# Reshaping a minibinder for a SAM-dependent methyltransferase

The binder covers a surface formed by an arginine-rich helix, a strand and neighbouring loops on a SAM-dependent methyltransferase from Actinomycetes. Every structure and binding outcome here comes from computation rather than experiment.

Target: MVDEFDTVAWWTAAAVAELGDDHALPAACRGSGSPAALDWLARSMGLEPGVRLLDSGAGVGGPAEYAARNHEARPTLAEPMEGACRAARRLFGRPVAVADGLALPFPDEAFDAAWSLGVLCTIDDKRAYLEELRRAVVPGGAVGLLVYTRAVESLPDQPEGNSFPTRAELLDDLRATGLDVVEETLLADVPGTPDDWEQAATEVEDVVRRDHQDDERWQRAQSQQETIVGLIRDELVVGVLVSCRRGDSAATR

Starting binder: MTVEELIEKIMEAAAEIIEGTGVTVEDLEYTLESEEDEELGSTVYEIRLRDGRSVYVIHDRDDPDPSNNVFRAGPKNPYKLLLMNAHQAVVEAS

This is the structural model for those sequences.
Amino acid sequence: MVDEFDTVAWWTAAAVAELGDDHALPAACRGSGSPAALDWLARSMGLEPGVRLLDSGAGVGGPAEYAARNHEARPTLAEPMEGACRAARRLFGRPVAVADGLALPFPDEAFDAAWSLGVLCTIDDKRAYLEELRRAVVPGGAVGLLVYTRAVESLPDQPEGNSFPTRAELLDDLRATGLDVVEETLLADVPGTPDDWEQAATEVEDVVRRDHQDDERWQRAQSQQETIVGLIRDELVVGVLVSCRRGDSAATR
Amino acid sequence: MTVEELIEKIMEAAAEIIEGTGVTVEDLEYTLESEEDEELGSTVYEIRLRDGRSVYVIHDRDDPDPSNNVFRAGPKNPYKLLLMNAHQAVVEAS
Repeated sequence: MVDEFDTVAWWTAAAVAELGDDHALPAACRGSGSPAALDWLARSMGLEPGVRLLDSGAGVGGPAEYAARNHEARPTLAEPMEGACRAARRLFGRPVAVADGLALPFPDEAFDAAWSLGVLCTIDDKRAYLEELRRAVVPGGAVGLLVYTRAVESLPDQPEGNSFPTRAELLDDLRATGLDVVEETLLADVPGTPDDWEQAATEVEDVVRRDHQDDERWQRAQSQQETIVGLIRDELVVGVLVSCRRGDSAATR
Repeated sequence: MTVEELIEKIMEAAAEIIEGTGVTVEDLEYTLESEEDEELGSTVYEIRLRDGRSVYVIHDRDDPDPSNNVFRAGPKNPYKLLLMNAHQAVVEAS
């Protein structure tokens, strides 16, 4: 999915440029929860105006821009895919680093808060990833997550590049890395994406399909998306929203 | 404005916002080299700092707006966030 995601991100930015700015957030936030889910995290994390917010695995930057517009956050984006980073700059113009979330290019405690949305399920060494998020925020700082978890012991058709934890495994990893859970909820228990946002995102996807449907990269990305959507529809994969505080030491994990 | 000219402005702006970062103005002494990345269609500019660490600015050859350039650096780089903030300041002043 890596090469496909990077290329589709760039094509998405081009489609938004054709359709207009009111399509940017709906398209860029697709797959990262909903506006209500982002509001839930922002409230639970206690985000205040001016907060230095790290978005690790930021994609094209939709959720970070949402936090900037609706919660007056000051986001910095980290994303490993260069094309997605360029798309994020083109769409929203927020500071973005091409960076692996397992080895962030920032000093200790550079941020007041961090979030990572839909990324942990793509990471093999989840504890190392969580340790980097913890390191990057100040002591007592908030860390927010959207994590897709498996609800069964074994998935019938797991998309390549994913390693879905159970909820119990997620909570164990958070504890082990000194991230103290404050609040959690199921994504399904939070209002979904509004119809007008869904329509705008679909219009962007239609332009990308119009222009690129014969490209194998588009076809692979579409196939992967359909598989993930099916797992969620069948409740084999369940989205979980979690807010945490950085604890003082690993001994409290 | 060329990417080289933008980088000069970034380094000047970094010196202006350096307080509290743990970096000194002498640390910002740098050399600049570039290399083409044919796979990605980009030009990669290496800002090599006095202590031998680098920050890379990645420019898409098909994007004429240098404000869309992105940054790459190694883990725990002490300059990366400073230079990203300087870049944003230069872009916003333009």

## Trial 1

What follows from I to H at position 58, S to D at 67 and V to Q at 91? Binder I58 meets target E82, while S67 makes a backbone hydrogen bond with target R89, which V91 grazes.

Prediction: A large loss, with no reliable pose to reveal which replacement is responsible.

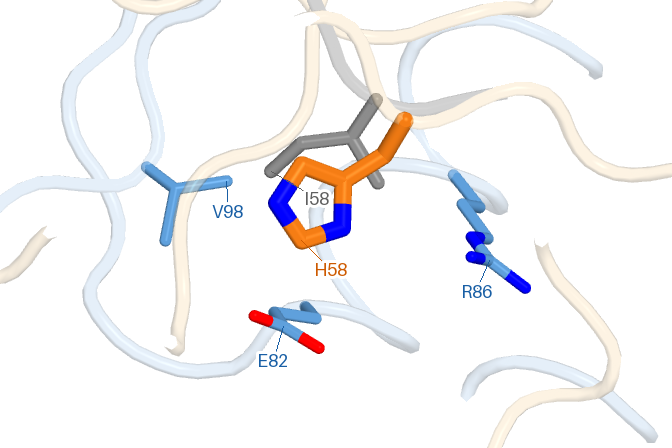
I to H at position 58 near target E82, R86 and V98, with the old side chain gray, the new orange and the target blue. Throughout, dashed lines are the polar contacts of just the one model drawn; the description keeps to bonds found in a majority of the models.

## Trial 2

What about S to W at position 67 alone, where serine bonds with target R89?

Prediction: The modelled interaction gets weaker, and the binder's placement is uncertain. This loop may lack room for tryptophan.

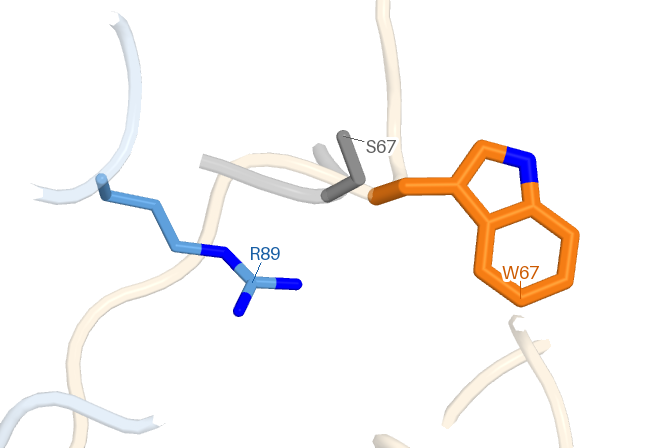
S to W at position 67 beside target R89.

## Trial 3

Binder Q88 hydrogen-bonds to target R89 and the G93 backbone, and rests against P95. What does Q to Y at position 88 do?

Prediction: A loss, without a dependable pose. Tyrosine probably cannot reproduce the amide's hydrogen bonds.

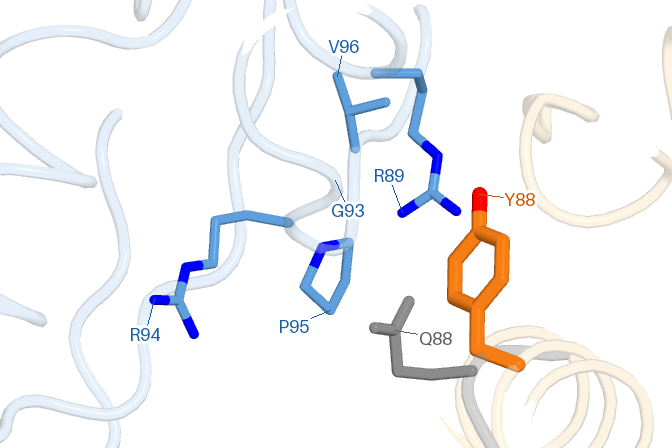
Q to Y at position 88 near target R89, G93 and P95.

## Trial 4

How does L to Y at position 40 fare, where a loop leucine skims target E82 and R86?

Prediction: A gain, making this the current lead. Y40 lies against target R86 and forms a backbone hydrogen bond with it, while binder D60 adds a salt bridge to target R90. The aromatic ring plausibly suits arginine's flat charged group.

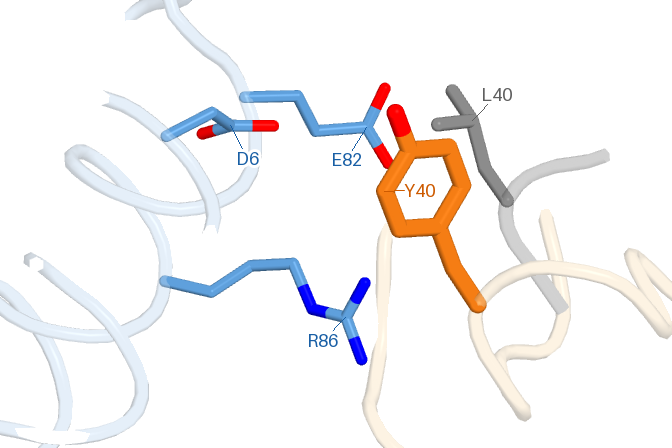
L to Y at position 40 near target E82 and R86.

## Trial 5

What comes of S to T at position 42, N to V at 69 and K to R at 76? S42 brushes target E82, and N69 target R89 and V96. K76 pairs backbones with target L104, beside like-charged R135.

Prediction: The modelled interaction weakens. T42 reaches target R86 and V69 stays peripheral, but R76 lacks the backbone bond. The previous trial's new bonds also disappear, which may contribute.

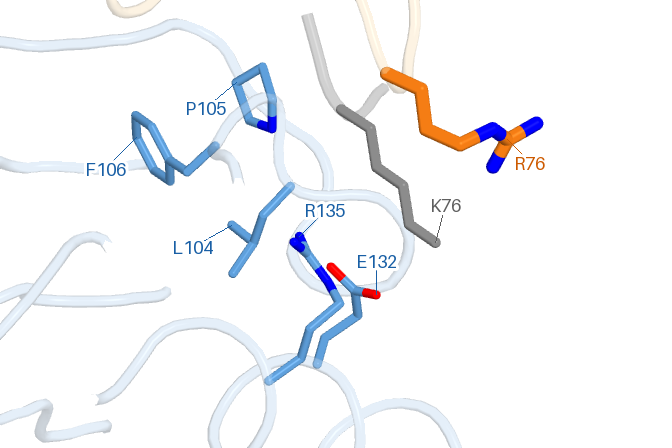
K to R at position 76 near target L104 and R135.

## Trial 6

What about D to E at position 60, F to Y at 71 and L to Y at 81? D60 forms salt bridges with target R86 and R90, F71 pairs backbones with target V96 and V98, and L81 nestles against target F106 and F111.

Prediction: A large loss, with no trustworthy pose. The larger side chains may crowd the interface, though none is tested alone.

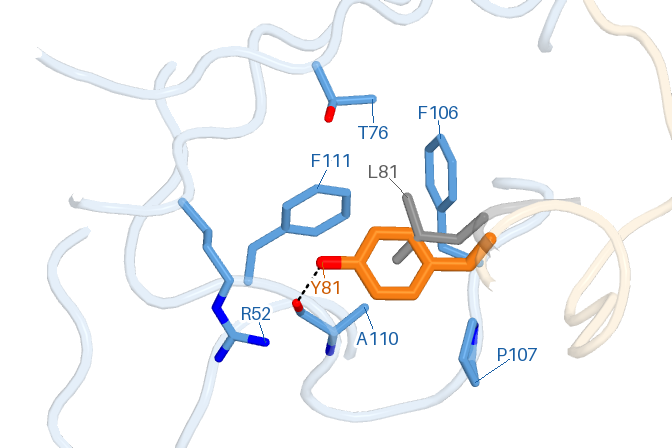
L to Y at position 81 near target F106 and F111.

## Trial 7

What follows from D to N at position 60, G to A at 74, P to G at 75 and N to I at 77? Besides D60's salt bridges, P75 contacts target A103, while G74 and N77 skim the target's P105 loop.

Prediction: The modelled interaction gets much weaker, and placement is unreliable. Neutralizing D60 and altering loop flexibility are both possible causes.

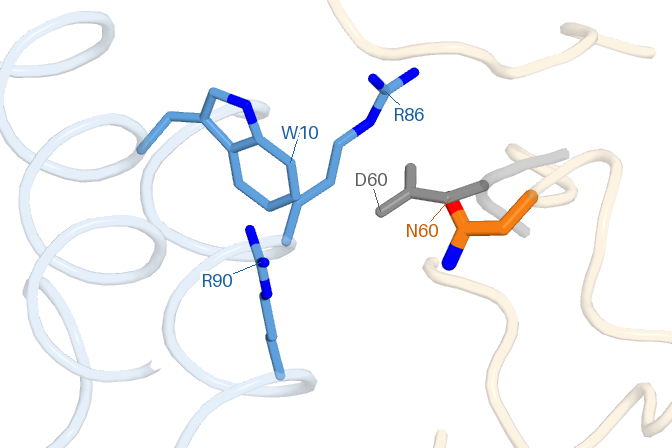
D to N at position 60 near target W10, R86 and R90.

## Trial 8

How do N to V at position 69, K to R at 76 and N to S at 77 fare together? Both asparagines touch the target lightly, and K76 bonds to target L104.

Prediction: A gain, and all three join Y40 in the current lead. R76 forms a salt bridge with target E132, and S77 pairs backbones with target P105. Trial 5 shares two replacements, so their effect seems to depend on context, perhaps on serine reshaping the loop.

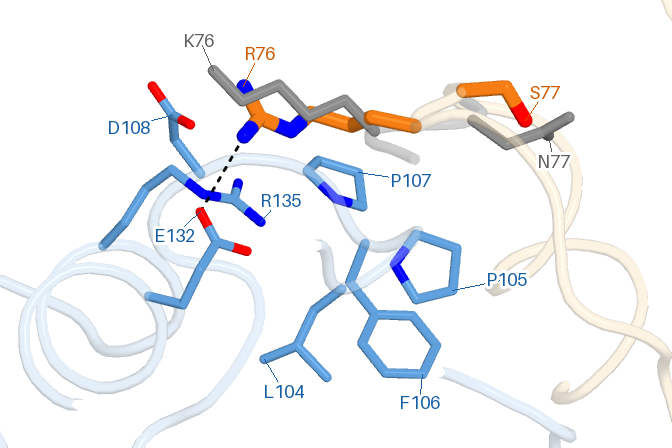
K to R at position 76 and N to S at 77 near target P105 and E132.

## Trial 9

What about R to E at position 72, R to M at 76, M to L at 84 and H to W at 87? The arginines pair with target E82 and E132, M84 covers target P95 through A97 and F106, and H87 grazes target R89.

Prediction: The loss is large, with no credible pose. Removing both salt bridges may contribute.

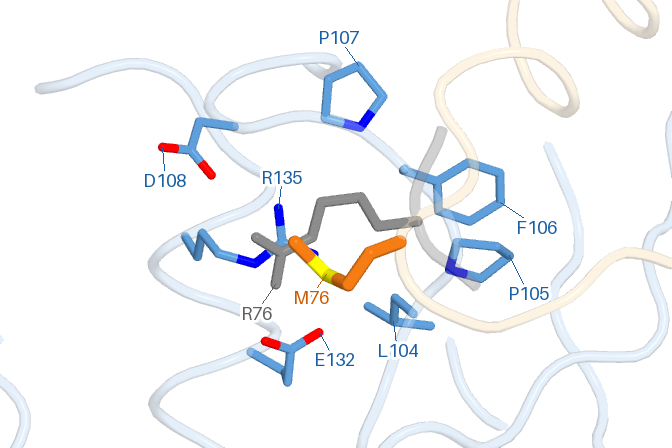
R to M at position 76 near target E132 and R135.

## Trial 10

What results from E to D at position 33, S to T at 42, P to D at 64 and K to A at 80? E33 and P64 lack lasting contacts, S42 brushes target E82, and K80 leans on target P105.

Prediction: The modelled interaction gets much stronger, and the current lead takes all four. T42 meets target R86, A80 skims target P105, and neither aspartate makes steady contact. Binder R76 bonds to the target's L104 backbone. A more negative binder may suit this arginine-rich surface, but no replacement earns individual credit.

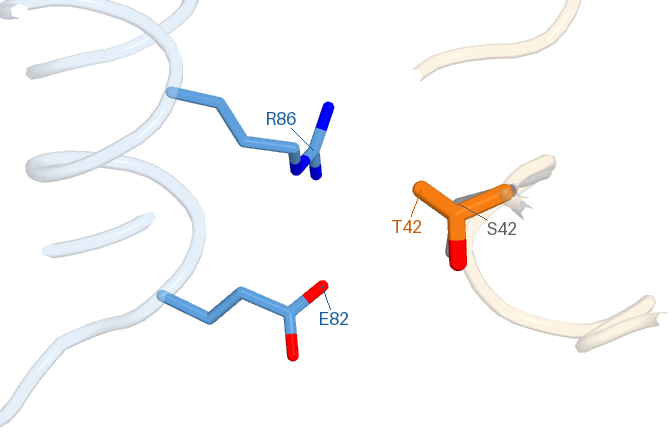
S to T at position 42 near target E82 and R86.

## Trial 11

What about I to D at position 58, R to E at 72, R to Y at 76 and S to L at 77? The old residues contact target E82, V98, L104 and P105, respectively.

Prediction: A loss. D58 sits near target E82, suggesting repulsion. Y76 lacks the backbone bond, and binder Q88 loses its hydrogen bonds.

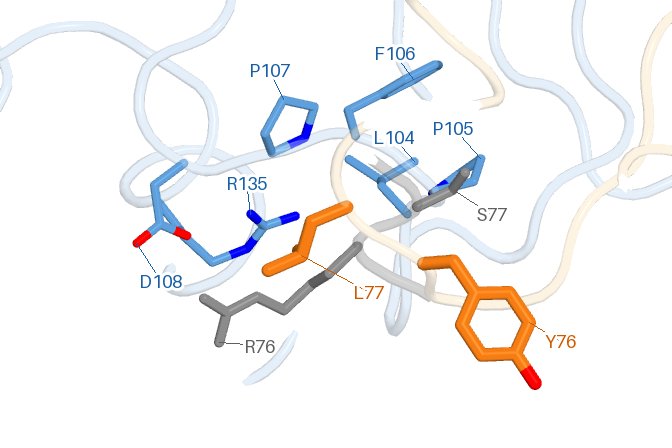
R to Y at position 76 and S to L at 77 near target L104 and P105.

## Trial 12

How do D to K at position 60, F to L at 71 and S to I at 77 fare? D60 pairs with target R86 and R90, F71 with target V96 and V98, and S77 touches target P105.

Prediction: The modelled interaction weakens. K60 forms no salt bridges, L71 keeps only the bond to target V98, and I77 makes little contact. Charge reversal is a likely contributor.

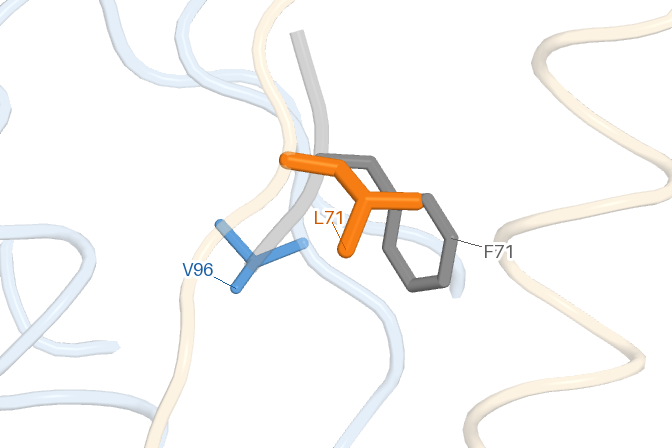
F to L at position 71 beside target V96.

## Trial 13

What does I to Y at position 58 do, where isoleucine rests against target E82?

Prediction: Essentially no change, so the current lead keeps isoleucine. Tyrosine makes the same contact, suggesting room for a ring but little benefit.

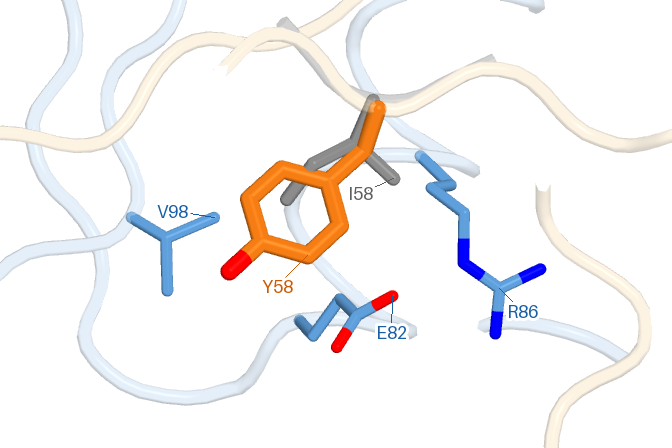
I to Y at position 58 near target E82, R86 and V98.

## Trial 14

What follows from V to P at position 70, A to I at 73, P to D at 75 and A to M at 80? V70 sits among target C85, R86, R89 and V96, P75 meets target A103, and both alanines graze target P105.

Prediction: A large loss, although I73 and M80 press against target P105. Contact with target A103 and the bond to target L104 disappear. Proline may also distort the binder's pairing strand.

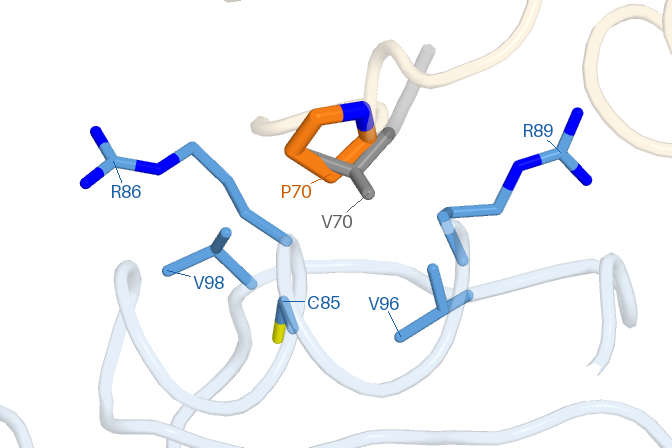
V to P at position 70 near target C85, R86 and V98.

## Trial 15

What about V to Y at position 69, P to F at 75, H to Y at 87 and Q to L at 88? V69 and H87 skim target R89, P75 meets target A103, and Q88 bonds to target R89 and G93.

Prediction: The modelled interaction gets much weaker. The binder shifts, F75 loses contact, and backbone bonds to target V96 and L104 break. L88 finds nonpolar contacts, but these probably cannot replace glutamine's hydrogen bonds.

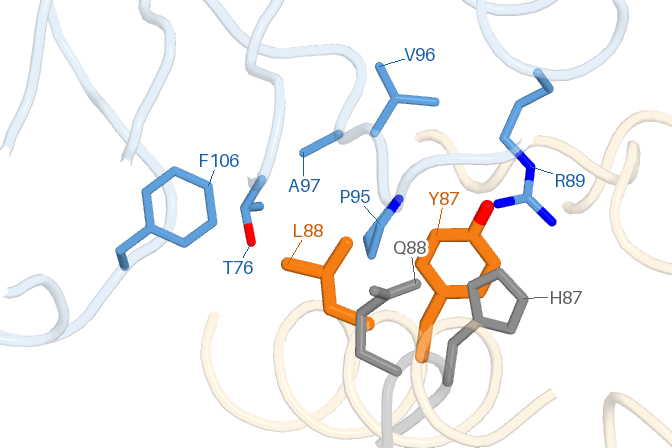
Q to L at position 88 and H to Y at 87 near target R89 and P95, with the old binder overlaid on the new pose.

## Trial 16

What comes of V to I at position 69, P to T at 75, S to A at 77 and M to G at 84? In order, the old residues touch target R89 (lightly), A103, P105, and P95 through A97.

Prediction: A large loss. The binder moves, and none of the new residues holds a contact. Glycine may both empty a hydrophobic patch and loosen the binder's helix.

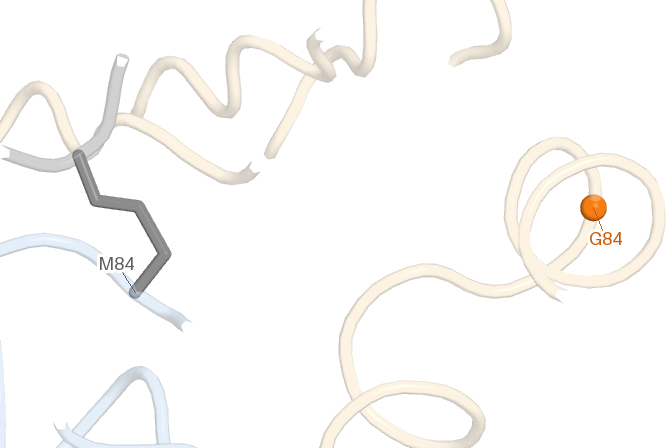
M to G at position 84, with the old binder overlaid on the new pose and no target residue close enough to draw.

## What does this target want from a binder?

The best design comes from trial 10 and also carries the replacements from trials 4 and 8, for a large predicted gain over the start.

Final binder: MTVEELIEKIMEAAAEIIEGTGVTVEDLEYTLDSEEDEEYGTTVYEIRLRDGRSVYVIHDRDDDDPSNVVFRAGPRSPYALLLMNAHQAVVEAS

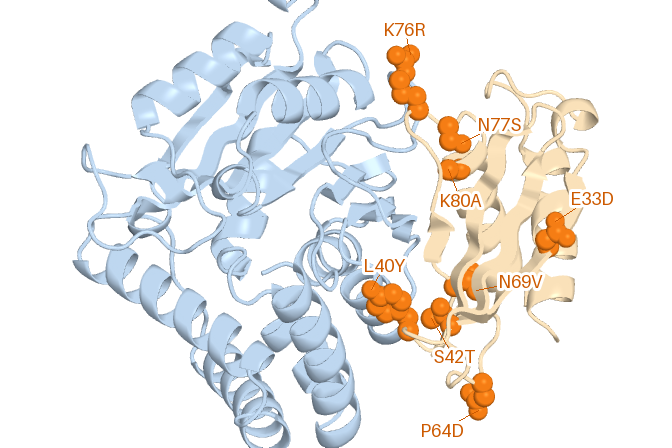
The final complex, with the target pale blue, the binder pale orange and changed side chains as orange spheres.

The predictions favor a binder strand that pairs with target V96 and V98 through F71's backbone, with nonpolar V70, L81 and M84 covering the nearby surface. Acidic D60 complements target R86 and R90, and binder D63 also pairs with the latter. Binder Q88 supplies an amide for target R89 and G93, while the P75, R76 and S77 loop follows target A103 through P105. Tyrosine at binder position 40 is the only replacement to give a predicted gain on its own.

The predictions disfavor bulky aromatics at binder positions 67 and 88. On the less certain evidence of combined replacements, they also argue against replacing D60 or P75, placing an acid beside target E82, putting proline in the pairing strand, or stripping away M84's side chain.